A glutamate on a helix of the target, FAD assembly factor SdhE, stood out at this site, where it accepted hydrogen bonds from CDR2 of the starting binder, a 121-residue nanobody. The structures and binding effects described here may be plausible, but all were computed, not measured.

Target sequence: MSDEMTLEERKVIYRARRGLKEIDVYFDPYVKNYYLKADPAEKALFAELVEQEDPDLLDWFMEVSEPPRTELREFIYKLKQYVHG

Starting nanobody: DVQLVESGGGLVQAGGSLRLSCAASGFIYYSSLMYWGRQAPGKGREWVSDIHLSSGNTYYASSVKGRFTISRDNAKNTLYLQMNNLKPEDTALYYCVKVDFRDLGDFDRVWGQGTQVTVSS

Folding the sequences together gives this model.
């Protein structure tokens, strides 16, 4: 299999860099180690997550509010577990 | 290498208070995240509270918000967790963790051994 990224994958990775440490600490490891290896459904979840506004992401990651769907909540938990262990 | 040593755990009645300490050996100013986790008997690890060292921002799990306070003393290289109004469900092994972010997406974790907190009803 080629190691090269698609255009859509490059766009997602670019958008994943928020410049906000509270989010980037979870997004950066996922992008580096997991995103390109993920199946299409998981890649779609991450693509959806990076489309959200920073205030919404911050609230969700810091448990101020819950995301609108169970799939996003579970995926956020997964991203956090990669760092927390 | 940095070592983390927790202290301050013990047996306390419900409604009581404890202050946990996490003393760090070695340099910690490159770390961007320190946090407290806990593990109750027969349960998985649970994130409790963190502090982002660059900003000083603090965050809390909903189960402890308003009761627990994380703080840091830079001069002593020590992280604290003040736990007030303790409940039996707070019973757990409490541990501190330092996460060092090196390159984009690379990190290392350093774990303390933990300190036991037991809250009796």
């Amino acid at each position: 299999m080629s190691d090269e990224m698609t255009l859509e994958e490059r766009k997602v990775i670019y958008r994943a860099r928020r410049g906000l440490k509270e989010i980037d600490v979870y997004f950066d490891p996922y992008v580096k180690n997991y995103y390109l290896k993920a199946d299409p459904a998981e890649k779609a979840l991450f693509a959806e997550l990076v489309e959200q506004e920073d205030p919404d992401l911050l609230d969700w990651f810091m448990e101020v509010s819950e995301p609108p769907r169970t799939e996003l909540r579970e995926f956020i938990y997964k991203l956090k577990q990669y760092v927390h262990g | 290498d940095v070592q983390l040593v927790e202290s301050g755990g013990g047996l306390v009645q419900a409604g009581g208070s404890l202050r946990l300490s996490c003393a760090a050996s070695g340099f910690i100013y490159y770390s961007s995240l320190m946090y407290w986790g806990r593990q109750a008997p027969g349960k998985g690890r649970e994130w409790v509270s963190d502090i982002h060292l660059s900003s000083g921002n603090t965050y809390y799990a909903s189960s402890v918000k308003g009761r627990f306070t994380i703080s840091r003393d830079n001069a002593k290289n020590t992280l604290y967790l003040q736990m007030n109004n303790l409940k039996p469900e707070d019973t757990a092994l409490y541990y501190c963790v330092k996460v060092d972010f090196r390159d984009l997406g690379d990190f290392d974790r350093v774990w303390g051994q933990g300190t036991q907190v037991t809250v009796s009803s």

That glutamate was Glu22. Numbering runs sequentially along each chain and follows no antibody scheme. A script chose each substitution and applied it to the current lead, the best design up to that point.

## Design 1: F101Y

Consider F101Y, in CDR3: relative to the starting nanobody, predicted affinity was greatly lowered. Phe101 had rested against the target's Val25 and Val83, whereas the tyrosine variant could not be placed reliably. The added hydroxyl may have been unwelcome beside these nonpolar side chains.

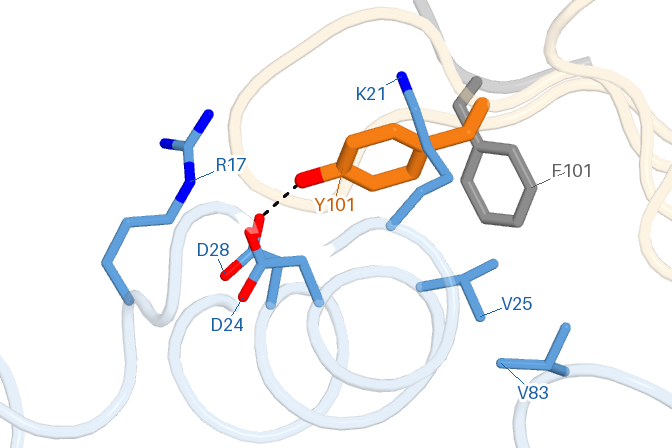
F101Y near target Val25 and Val83, with the old side chain gray, the new one orange and target residues blue. In every panel, a dashed line is a polar contact in that particular model; a bond that most other predictions lack is treated as absent in the text.

## Design 2: F101G

Through G at the same position, F101G, the binder's modelled affinity fell steeply. Glycine left no side chain to cover target Val25 and Val83, and no dependable complex emerged. Together with the tyrosine result, this suggested a need for wholly nonpolar bulk.

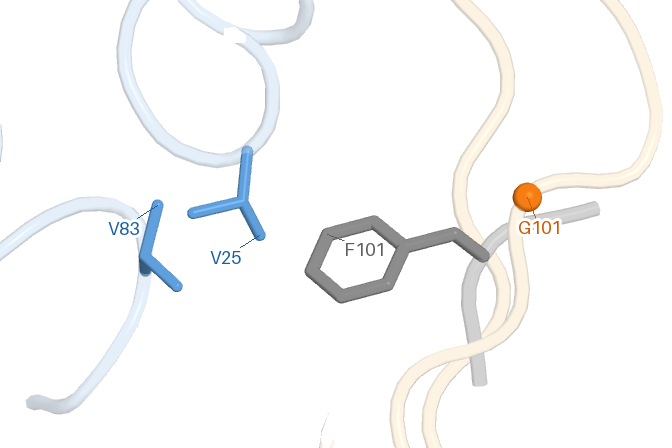
F101G beside target Val25 and Val83.

## Design 3: L104E

L104E probably left the binder holding the target about as tightly, by prediction, and was not kept. Leu104 in CDR3 had lain against target Arg17 and Asp28, while glutamate only grazed Arg17 and Lys32. Binder Ser62 gained a hydrogen bond to target Glu63. The leucine's packing seemed dispensable.

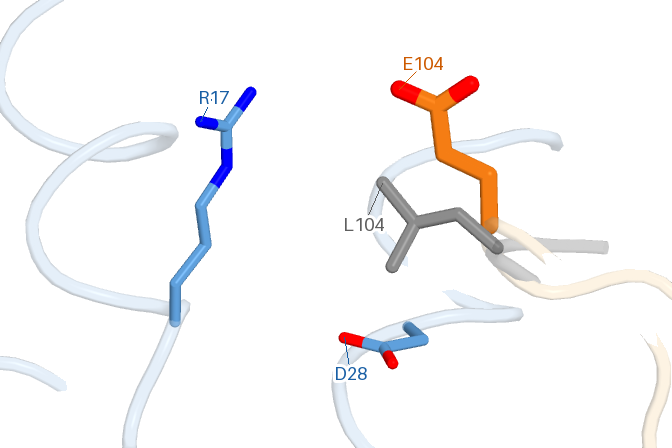
L104E beside target Arg17 and Asp28.

## Design 4: V99W

Adding V99W was predicted to make binding much weaker. Val99 in CDR3 had touched target Val83, and with tryptophan the binding arrangement became uncertain. The large indole probably did not fit a space suited to valine.

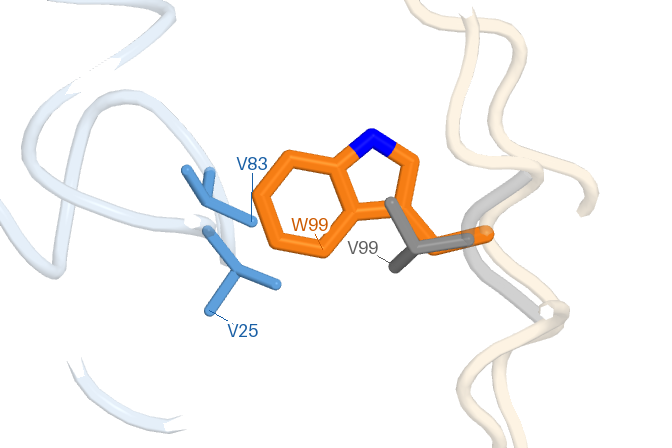
V99W overlaid on the current lead's pose, with target Val25 and Val83.

## Design 5: H52K

With H52K, computed binding went far down. His52 in CDR2 had sat against target Glu22, but lysine gave no convincing complex despite its complementary charge. A flexible cation may have been a poor replacement for a ring, especially near target Lys21.

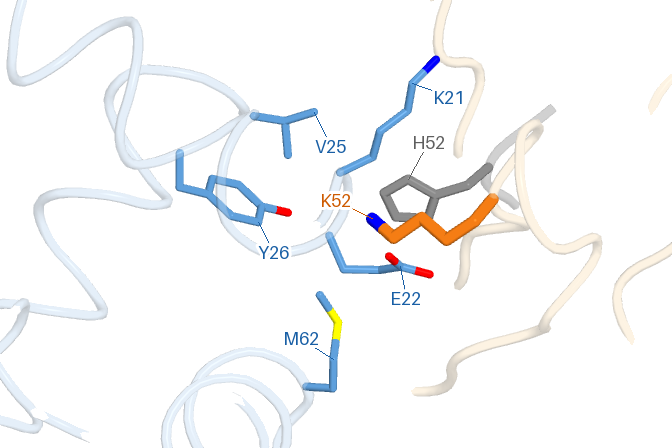
H52K overlaid on the current lead's pose, with target Lys21, Glu22 and Val25.

## Design 6: D50N

The binder was changed by D50N, and a severe predicted impairment followed. Asp50 in CDR2 had only brushed target Tyr26, yet its neutral amide counterpart left the binder without a reliable placement. That faint contact did not explain the loss.

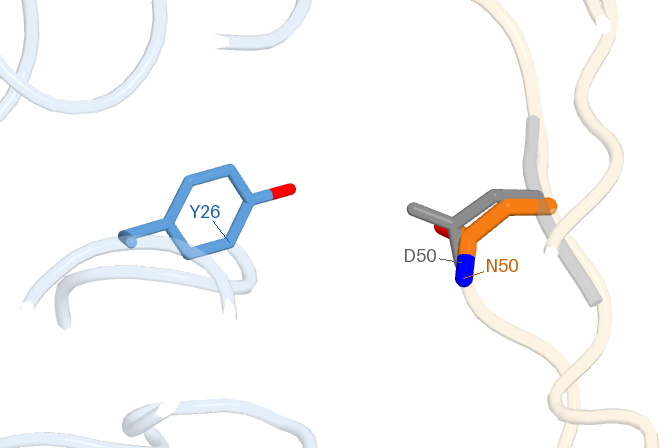
D50N overlaid on the current lead's pose, with target Tyr26.

## Design 7: D106E

Consider D106E, in CDR3: expected affinity was neither appreciably raised nor lowered, and the current lead stayed. Both acids lay against target Lys32 and formed a salt bridge with it. The flexible lysine apparently accommodated the extra methylene.

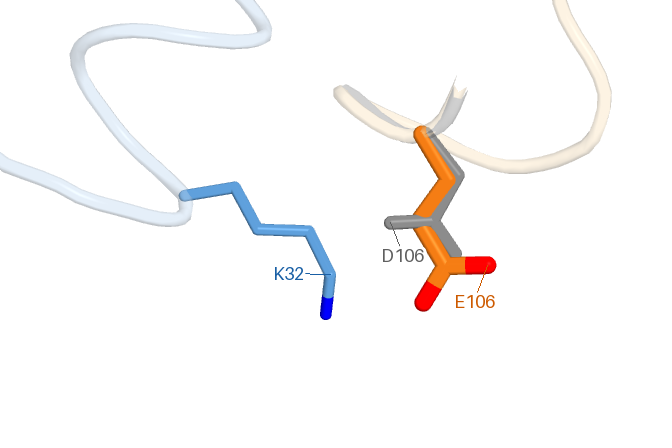
D106E beside target Lys32.

## Design 8: F107E

The binder was modified through F107E, and its predicted affinity fell sharply. Phe107 in CDR3 had covered target Pro29 and Val83; the glutamate variant had no well-defined fit. Burying a charge on that hydrophobic patch would likely be costly.

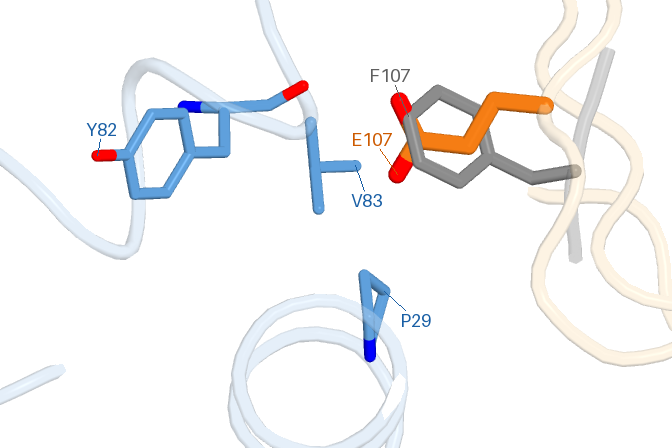
F107E overlaid on the current lead's pose, with target Pro29, Tyr82 and Val83.

## Design 9: H52Y

H52Y left the binder gripping the target more tightly in the prediction, and this design became the current lead. Where histidine had met only target Glu22, tyrosine also reached Lys21, Val25 and Met62. New hydrogen bonds joined the binder's Ser31 backbone to target Lys21, binder Ser62 to Glu63, and binder Arg109 to the His84 backbone. A larger neutral ring seemingly filled this spot better than histidine or lysine.

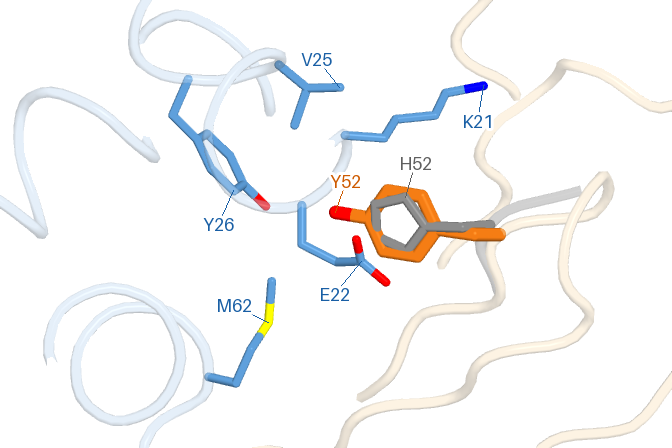
H52Y among target Lys21, Glu22, Val25, Tyr26 and Met62.

## Design 10: Y59H

Adding Y59H made modelled binding far weaker than the current lead's. Tyr59 in CDR2 had hydrogen-bonded to target Glu22 and nestled against it, Leu58 and Met62. Histidine yielded no trustworthy arrangement, perhaps because it was too short to fill both roles.

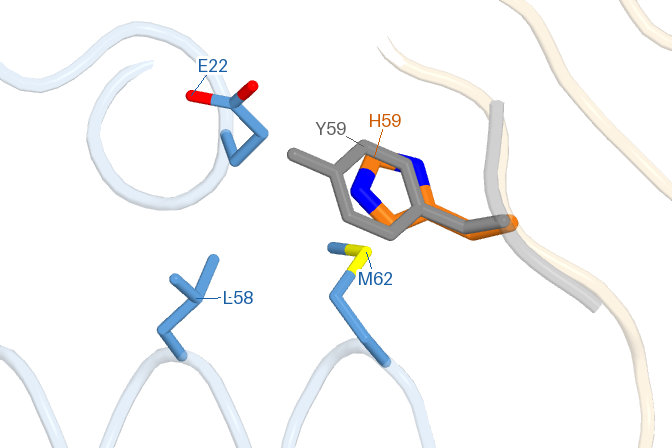
Y59H beside target Glu22, Leu58 and Met62.

## Design 11: S31Y

With S31Y, in CDR1, predicted binding went down a long way. Tyrosine leaned on target Lys21, but the backbone hydrogen bond to that lysine disappeared, as did the bonds recently gained by binder Ser62 and Arg109. The added bulk may have shifted the whole binder.

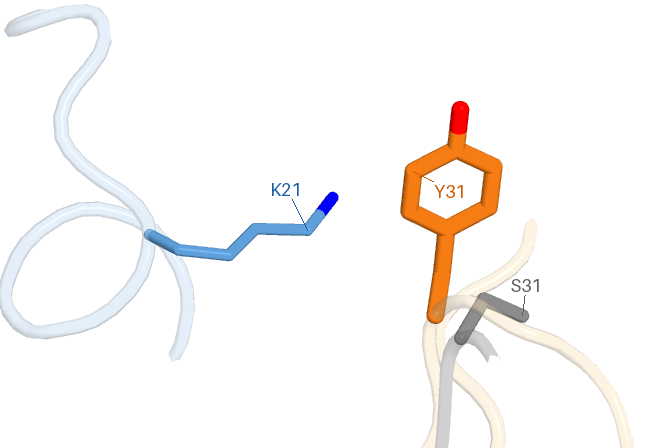
S31Y beside target Lys21.

## Design 12: Y29S

The binder was changed by Y29S, and computed binding was enhanced, so the substitution joined H52Y in the current lead. Neither tyrosine nor serine at this CDR1 position made lasting contact with the target, which left the gain unexplained.

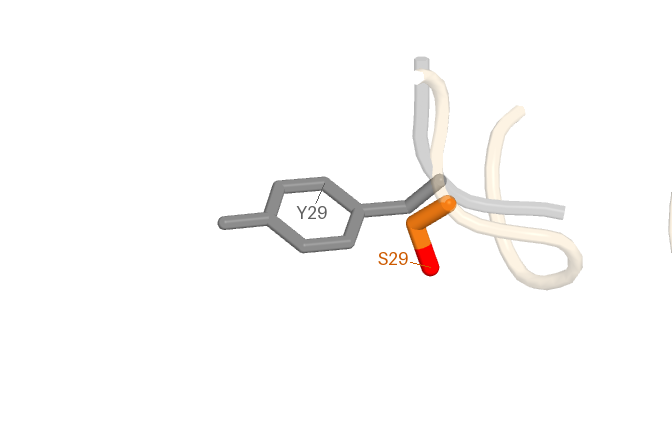
Y29S, with no target residue near enough to be drawn.

## Design 13: Y52V

Consider Y52V: relative to the current lead, predicted affinity was lowered. Valine kept contact with target Lys21 and Glu22 but lost Val25 and Met62, which supported the value of tyrosine's reach. Binder Leu33 and Phe101 newly met target Lys21, and Phe101 also met Asp24, while binder Tyr35 lost its hydrogen bond to the target's His84 backbone.

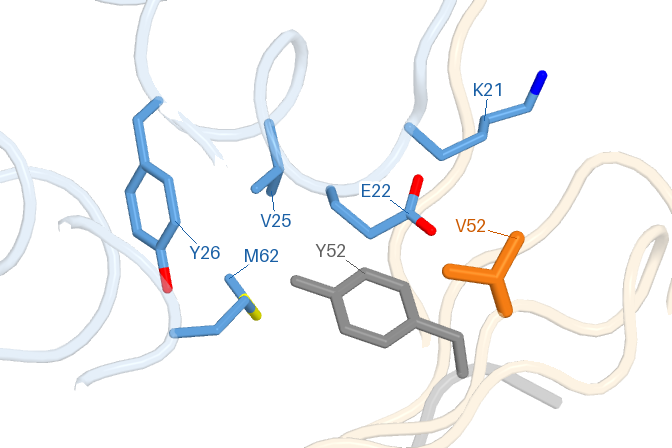
Y52V among target Lys21, Glu22, Val25, Tyr26 and Met62.

## Design 14: Y35M

Once the binder was modified through Y35M, its computed affinity fell heavily. Tyr35 in CDR1 had pressed against target His84 and hydrogen-bonded to its backbone. Methionine, which has neither ring nor hydroxyl, left the binder's position unresolved; either loss could have contributed.

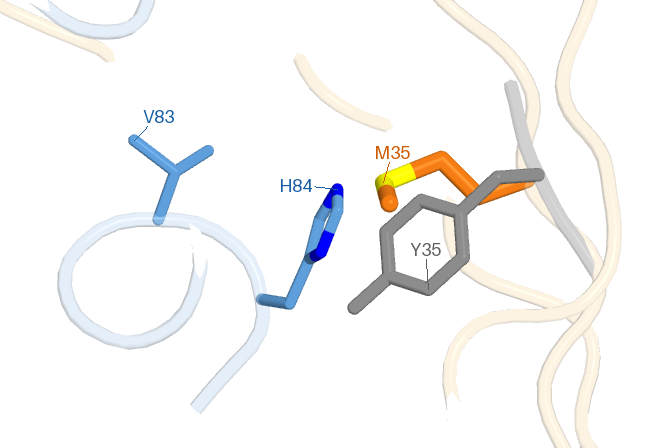
Y35M overlaid on the current lead's pose, with target Val83 and His84.

## Design 15: Y59M

Y59M probably left binding far looser, according to the prediction. No credible complex replaced the one in which Tyr59 engaged target Glu22, Leu58 and Met62. Methionine is hydrophobic but cannot donate a hydrogen bond, so this result and Y59H together suggested that both ring and hydroxyl mattered.

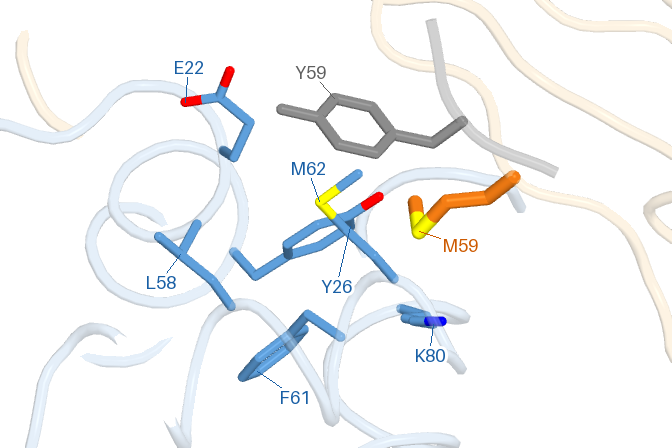
Y59M among target Glu22, Leu58, Met62 and their neighbours.

## Design 16: S54D

Adding S54D was predicted to make binding tighter, and it was carried into the current lead. Ser54 in CDR2 had scarcely reached target Lys21, whereas aspartate formed a salt bridge with it, the likeliest source of the gain. Framework Arg45 and Trp47 picked up contacts with target Gly85 and Lys80, respectively. Binder Tyr35 lost its hydrogen bond to target His84, and binder Tyr52 its contact with Val25.

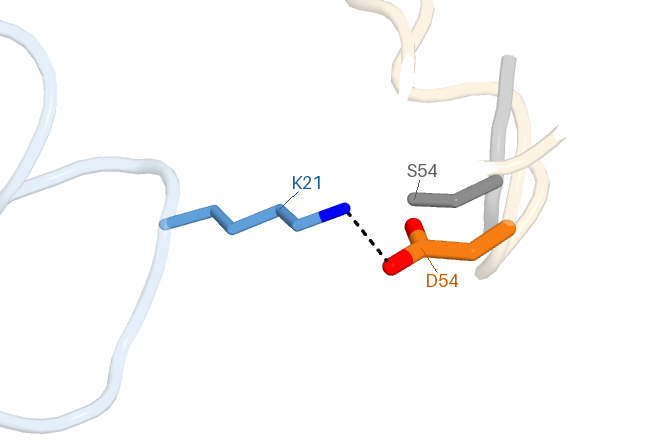
S54D beside target Lys21.

## Design 17: L104D

With L104D, modelled binding stayed roughly put, and leucine was retained. Aspartate left target Arg17 and Asp28 for a salt bridge with Lys32, but binder Asp106 lost its own bridge to that lysine, apparently an even trade. Binder Arg109 also gained a hydrogen bond to the target's Gly85 backbone.

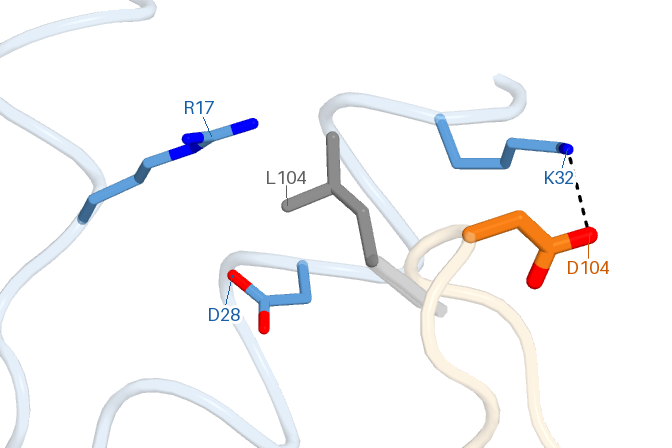
L104D beside target Arg17, Asp28 and Lys32.

## Design 18: Y35V

The binder was changed by Y35V, and what followed was a large predicted impairment. Tyr35 had still rested on target His84, and valine gave no settled binding mode. Since the current lead already lacked the Tyr35 hydrogen bond, losing the ring probably accounted for both this result and Y35M.

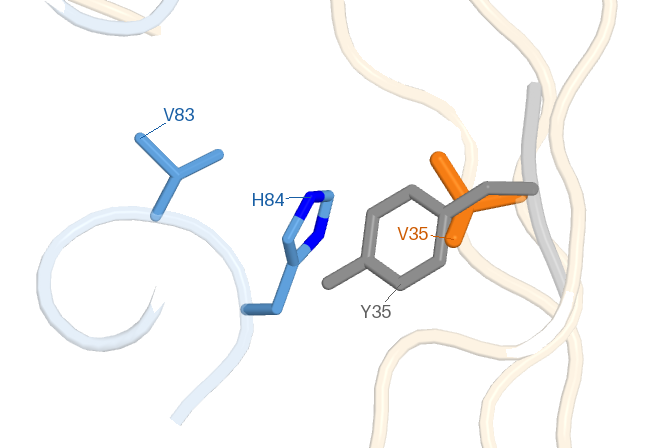
Y35V overlaid on the current lead's pose, with target Val83 and His84.

## The final design

The best design was design 16, carrying Y29S/H52Y/S54D. It was predicted to bind far better than the starting nanobody, with a confidently modelled interface.

Final sequence: DVQLVESGGGLVQAGGSLRLSCAASGFISYSSLMYWGRQAPGKGREWVSDIYLDSGNTYYASSVKGRFTISRDNAKNTLYLQMNNLKPEDTALYYCVKVDFRDLGDFDRVWGQGTQVTVSS

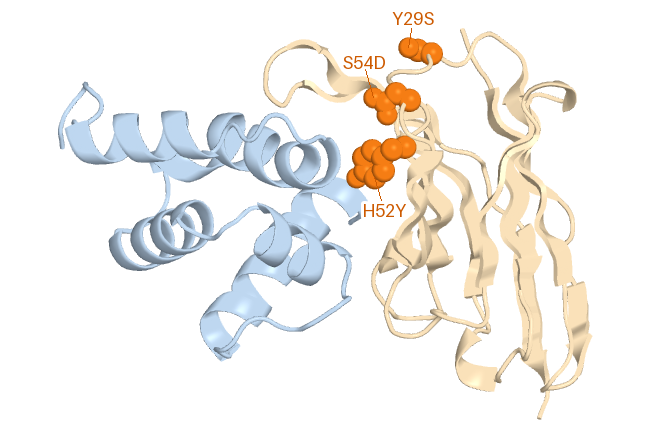
The final complex, with the target pale blue, the binder pale orange and the Y29S/H52Y/S54D side chains as orange spheres.

## What SdhE wants from a binder

Around target Lys21 and Glu22, the predictions favored tyrosines at binder positions 52 and 59 and an aspartate at 54 to pair with the lysine, while binder Asn57 and Tyr59 hydrogen-bonded to the glutamate. They also favored phenylalanines at 101 and 107 over the target's hydrophobic Val25, Pro29 and Val83, and a tyrosine ring at 35 against target His84. Serine at 29 and aspartate at 50 were preferred for reasons the contacts did not reveal.

Near target Lys32 the predictions were more tolerant: either acid served at binder position 106, and acids at 104 brought no net gain. They disfavored adding polarity over the hydrophobic patch, shrinking the interface aromatics, putting lysine at 52, and placing bulky rings at 31 or 99.